An aspartate in a loop, close to a pair of leucines, marked the site on the target, the archaeal small ribosomal subunit protein eS6. All structures and outcomes here are a model's predictions, plausible but never measured.

Target sequence: MTYRVVISQKDRAMQITVEPNNFLKAFLGKKIGDTIDGGLIGYPGYEFIITGGSDVAGFPMRKDVAGGIKKRILVSKPCTGVRGKRIKKGDRIRILVRGNTITDQIVQVNCVVTKEGKVQLFIDKKEGDADAAPAEGAEAAKDDKKKKKK

Starting binder: SYLRRLLRRFLRRLERVDSEYAKKLIIVIRYILRTGEVGDASVLVFVVFFEDFPESFRRDIRRIIRAMLREGERSEEVIRRARRVLQ

Backbone model:
Amino acid sequence: MTYRVVISQKDRAMQITVEPNNFLKAFLGKKIGDTIDGGLIGYPGYEFIITGGSDVAGFPMRKDVAGGIKKRILVSKPCTGVRGKRIKKGDRIRILVRGNTITDQIVQVNCVVTKEGKVQLFIDKKEGDADAAPAEGAEAAKDDKKKKKK
Amino acid sequence: SYLRRLLRRFLRRLERVDSEYAKKLIIVIRYILRTGEVGDASVLVFVVFFEDFPESFRRDIRRIIRAMLREGERSEEVIRRARRVLQ
């Protein structure tokens, strides 16, 4: 059984695998919009807000569907479960979604950072090496010593 | 079914308790009773929260875990985790 948490911050996202005990202790019974403490998922000092999730079969959670239920809803525009199918303006299709509450059937939770701890979530290679930026152009140019006339 | 009787009885006990862990199990039990969906994750919930309950509740949790193991195929990992609790 594999439990995943997708953590988003600004324009970046990462996925981690979480131990079943920690995942269930942190998320079971929570709803989309609830704040959770990151200590149980390996990020002490962090706080996250739950933005969504997916069940074991891949059906997405919806904030506007109450409870821990599975329900067919009517949607009028493409969404992740539709894969850009031919949904035109005015068209509607039924998709299967989960409600807004985390149950035992939810195996992935999506969340956004609301408070940062000490541990860095994203390893940022742009963090101030003096010459990092120019190297990319120069490195491409230096490969001409080899025979390449063809 | 036997599992459903156990779940309904345990649900009534949980509804009298004002604790965070009871609320979590109530959500799961109500879903199982409504849908009949029981899988590896259902077993894990009862295993994970077992130690958070007083002894008087643990007997019921063990019965529920045993019933879940009988009623369907479970992964080896889930069976192993469950057996630690059932000792």

The binder's third helix lay across the target's Leu24, Lys25 and Leu28 and hydrogen-bonded to that aspartate, Asp104, while its second helix reached from Leu28 to Gly68 and Arg98. Each step mutated the baseline, the best binder so far.

The first step, V48L with F49W, made the modelled interaction much weaker. The binder's Val48 and Phe49, in helix 3, had shared the target's Leu24 and Lys25, and the variant could not be placed reliably. Enlarging both may have crowded a close fit.

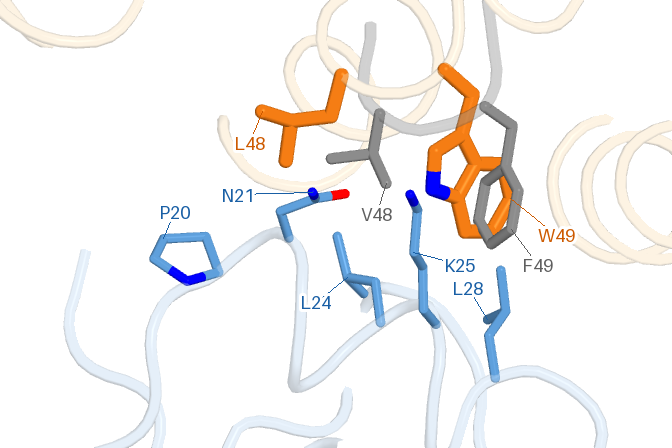
V48L and F49W near the target's Leu24, Lys25 and Leu28, with old side chains gray, new ones orange and target residues blue. Throughout, dashed lines are the polar contacts of just the one model drawn; the text goes by what most predictions agree on, which may be fewer bonds.

With S42T and L44M, also in helix 3, the binder became far more likely to bind, by the model. Thr42 kept a hydrogen bond to the target's Asp104, packed against it and added a bond to Gln105. Met44 lay against the target's Pro20, whereas leucine had touched Met1. Threonine's extra methyl and methionine's reach could each have helped, and the pair became the baseline.

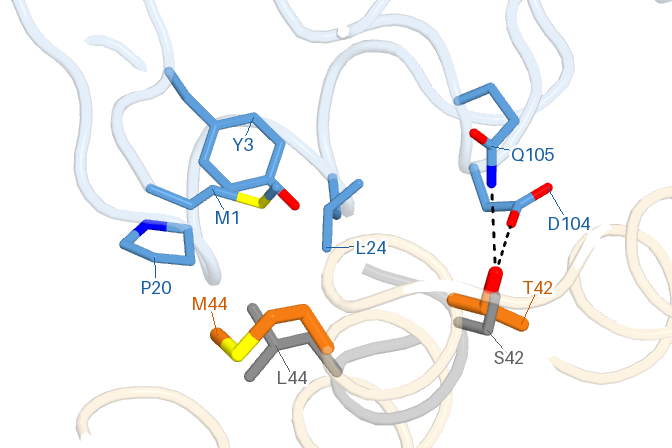
S42T and L44M with the target's Met1, Pro20, Asp104 and Gln105.

K24V and V45I greatly weakened the modelled interaction. The binder's Lys24, in helix 2, had hydrogen-bonded to the backbone of the target's Leu28, which a valine side chain cannot do, and Val45 had nestled against Leu24, Leu28 and Asp104. No dependable pose remained to show which change mattered.

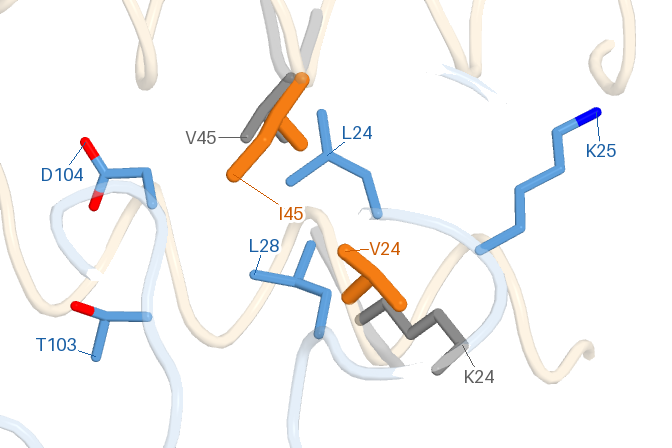
K24V and V45I, laid onto the earlier pose, beside the target's Leu24, Leu28 and Asp104.

The next step combined K24I, Y31Q, E37D and R81I, and predicted binding fell sharply. Ile24 still touched the target's Leu28 but lost the backbone bond. Gln31 only grazed Gly68 and Arg98, which tyrosine had engaged. The shorter Asp37 gave up the salt bridge to the target's Arg98, and Ile81 the one to Glu19. These polar losses probably added up.

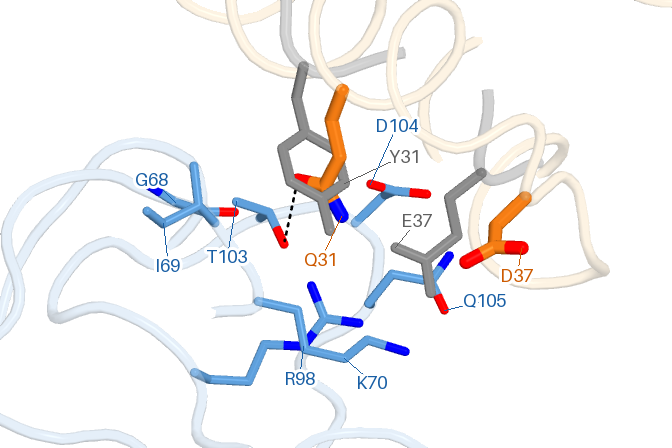
Y31Q and E37D near the target's Gly68, Lys70 and Arg98.

Y31R, alone in helix 2, strengthened the modelled interaction and was carried forward. The tyrosine had faced the target's Gly68 and Arg98, whereas arginine formed a salt bridge with Asp104 and a hydrogen bond with Gln105. Pairing with the aspartate apparently outweighed the loss of the bridge between the binder's Glu37 and the target's Arg98.

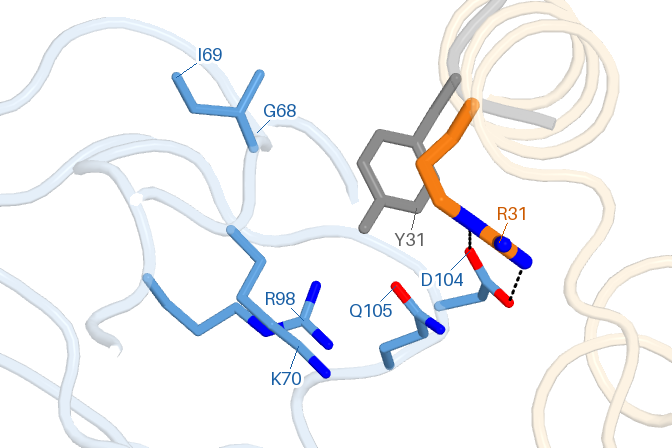
Y31R among the target's Gly68, Arg98, Asp104 and Gln105.

K24E, R34K, T42S and M44L together left the design much less likely to bind, by the model, and without a credible pose. They undid the earlier helix 3 mutations and replaced the binder's Lys24 and Arg34, which had donated hydrogen bonds to the target's backbone at Leu28 and Gly68, respectively. Glutamate cannot serve as such a donor, though it was only one suspect.

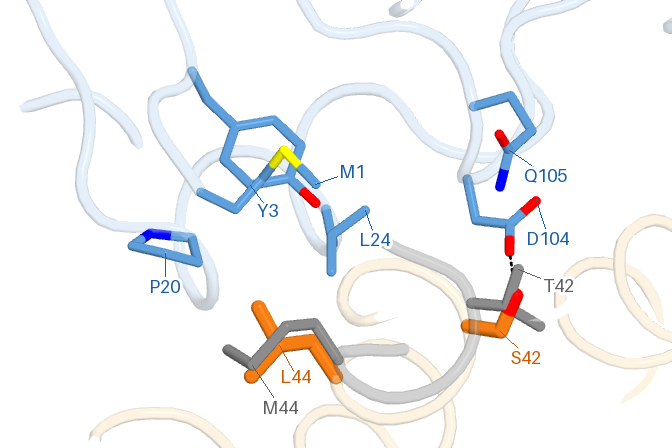
T42S and M44L with the target's Met1, Pro20 and Asp104.

After V28E, E37L, F49L and R81A, the modelled interaction was far weaker, and the binder's placement uncertain. Its Val28 had rested on the target's Leu28 and Asp104, so glutamate there may have brought charge against both a greasy surface and another acid. The binder also gave up Glu37's hydrogen bond to the target's Gln105, Phe49's ring over the leucines and Arg81's faint touch on Pro20.

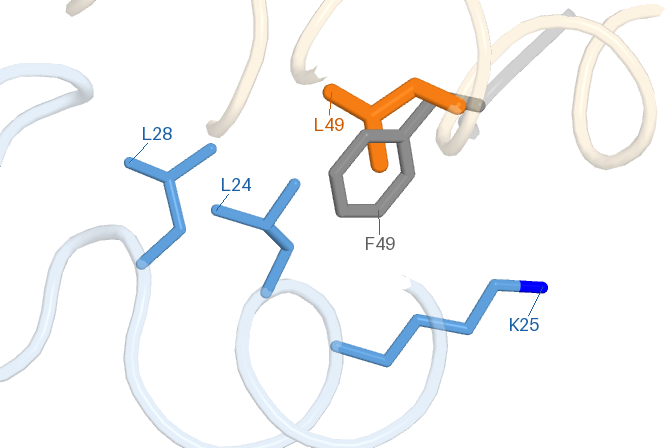
F49L, laid onto the earlier pose, by the target's Leu24, Lys25 and Leu28.

R31T, R34F, E37Q and E77F brought a large drop in predicted binding. Thr31 lost the salt bridge to the target's Asp104, and Gln37 scarcely reached Gln105. Phe34 traded the bond to the target's Gly68 for packing on Ile69, and Phe77 settled on Met1 and Pro20. The new aromatic contacts seemingly could not repay the polar ones.

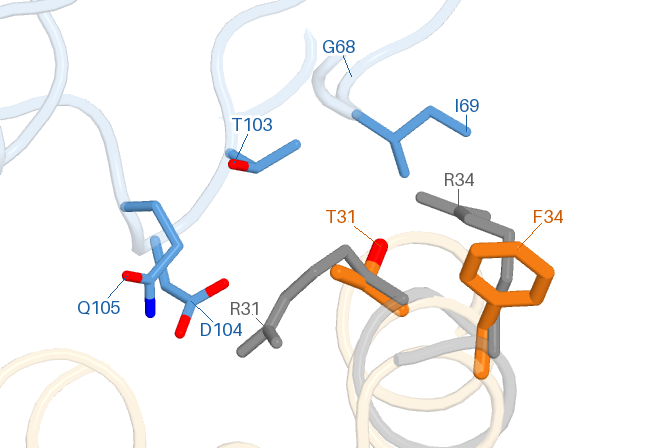
R31T and R34F near the target's Gly68, Ile69 and Asp104.

A41P left the modelled interaction essentially unchanged. Near the start of helix 3, where proline is usually tolerated, the ring met the target's Met1, Val56 and Val107, whereas alanine had only brushed the surface. The binder's Glu37 also bridged to the target's Lys70 and Arg98. Why these gains made no difference was unclear, and the baseline stayed.

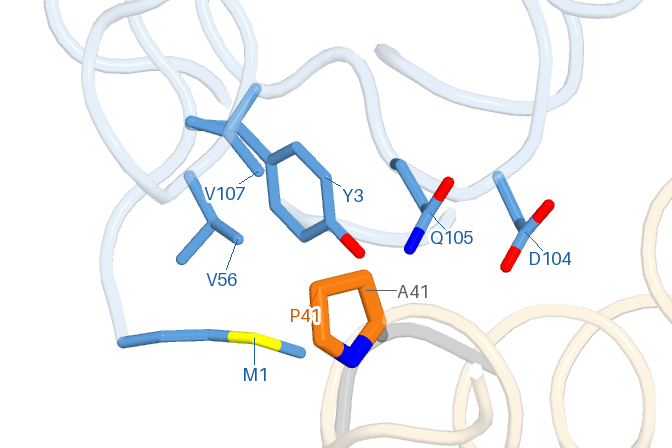
A41P with the target's Met1, Val56 and Val107.

The model judged K24F with V48P far less likely to bind and found no convincing pose. Phenylalanine removed the bond to the backbone of the target's Leu28. Proline, deep within helix 3, may have distorted the stretch where valine had met the target's Asn21, Leu24 and Lys25.

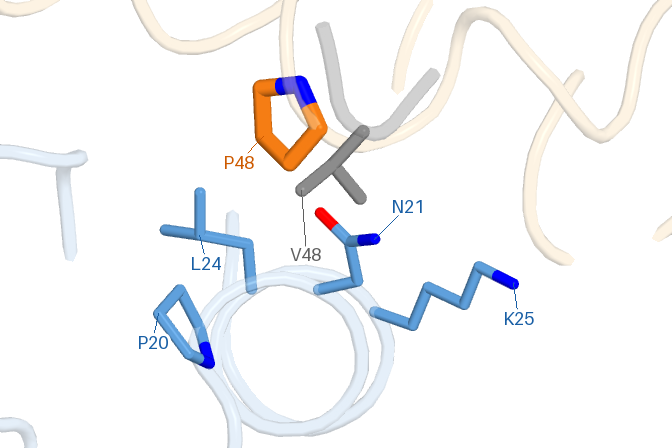
V48P facing the target's Pro20, Asn21, Leu24 and Lys25.

V28Y and D40G also weakened the modelled interaction greatly, leaving the pose unresolved. Tyrosine may have been too bulky for valine's place against the target's Leu28 and Asp104, while glycine removed a side chain that had touched Met1 and could have loosened helix 3.

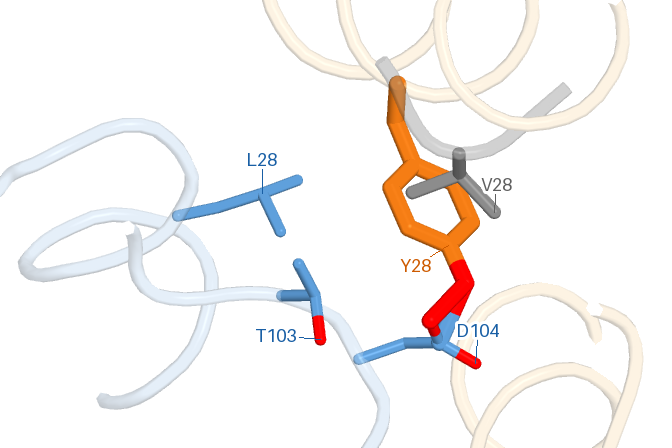
V28Y beside the target's Leu28, Thr103 and Asp104.

F49I by itself made binding less likely, by the model. The phenyl ring had covered the target's Leu24, Lys25 and Leu28, but isoleucine held no lasting contact, and the binder's Lys24 shifted its backbone bond from Leu28 to Lys25. Hydrophobicity alone seemed insufficient without the ring's reach.

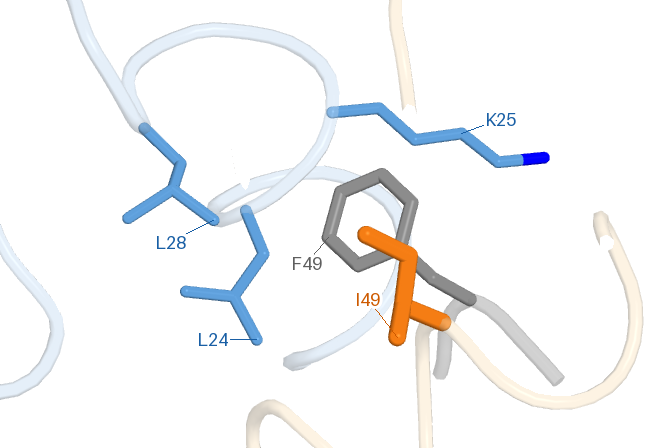
F49I next to the target's Leu24, Lys25 and Leu28.

Predicted binding hardly moved with E77K, which was not kept. The glutamate, in helix 5, had only skimmed the target's Met1, and lysine found no regular partner, so charge at this edge probably mattered little.

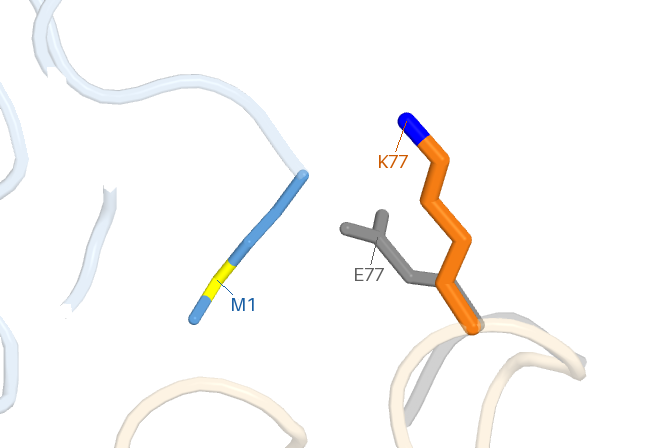
E77K near the target's Met1.

Under A41D and V48L, the modelled interaction became much weaker. Unlike alanine, Asp41 put a negative charge close to the target's Asp104, a likely repulsion. Leu48 touched the target's Pro20 and Asn21 but no longer Leu24 or Lys25. Both variants carrying V48L fared badly, though neither isolated it.

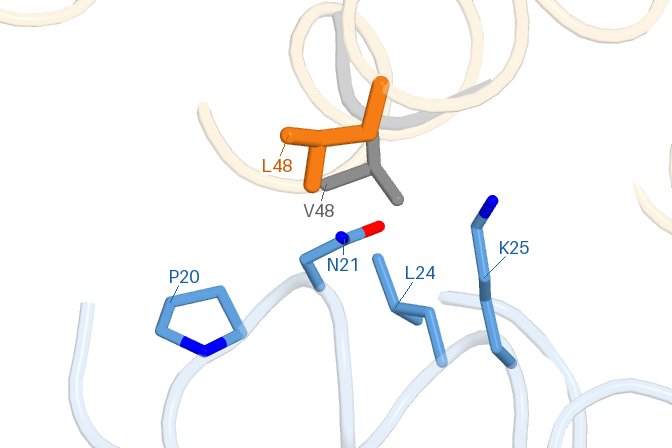
V48L with the target's Pro20, Asn21, Leu24 and Lys25.

R34M, A41P, V45A and E73R made the design more likely to bind, by the model, and gave a new baseline. Met34 exchanged the bond to the target's Gly68 for packing on Ile69, and Pro41 again met Met1, Val56 and Val107. Ala45 made only light contact where valine had packed, and position 73 stayed off the interface. The binder's Glu37 regained its bridge to the target's Arg98. Since A41P alone had been neutral, the gain presumably needed at least one of the other mutations.

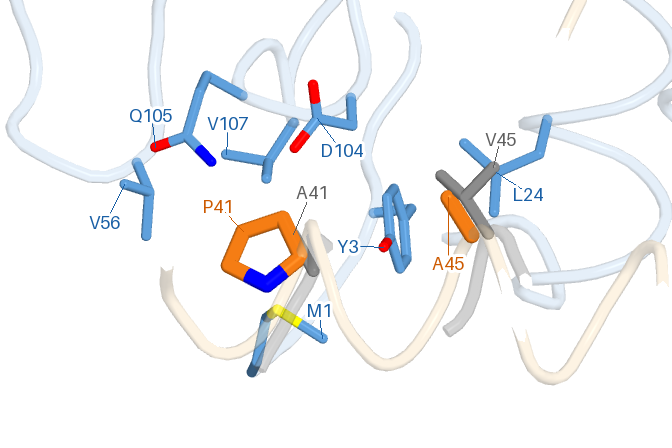
A41P and V45A among the target's Met1, Leu24, Val56, Asp104 and Val107.

D40N made no appreciable difference to the modelled interaction and was not adopted. Asparagine lay against the target's Met1 just as aspartate had, suggesting that this contact did not need the charge.

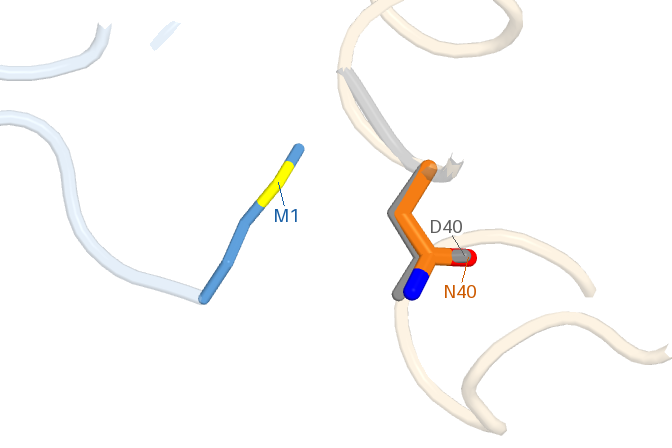
D40N beside the target's Met1.

The best design therefore carried Y31R, R34M, A41P, S42T, L44M, V45A and E73R. It had a confidently modelled interface and was predicted to be far more likely to bind than the starting design.

Final binder: SYLRRLLRRFLRRLERVDSEYAKKLIIVIRRILMTGEVGDPTVMAFVVFFEDFPESFRRDIRRIIRAMLREGRRSEEVIRRARRVLQ

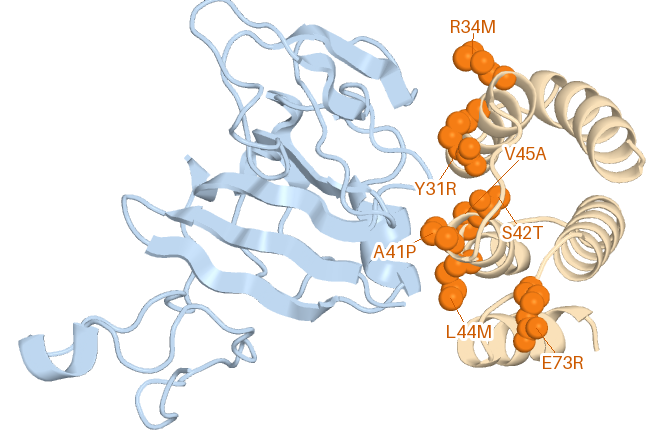
The whole final complex, with the target pale blue, the binder pale orange and side chains that differ from the start as orange spheres.

Overall, the predictions favored surrounding the target's Asp104 with a positive arginine at binder position 31 and a hydrogen-bonding threonine at 42, and keeping acids away from 28 and 41. For the target's Leu24, Lys25 and Leu28, they favored compact valines at binder positions 28 and 48, phenylalanine at 49 and a lysine at 24 that could reach the backbone. Methionines at 34 and 44 and proline at 41 supplied nonpolar packing, while the binder's Glu37 and Asp52 paired with the target's Arg98 and Lys25.

Single mutations supported Arg31 and Phe49 directly and suggested that charge at 40 and 77 mattered little; the other preferences rested on combinations or on contacts alone. By the model, the changes to avoid were replacing the binder's Lys24, adding bulk at 28 or 48, placing proline deep in helix 3 and swapping out the phenyl ring at 49.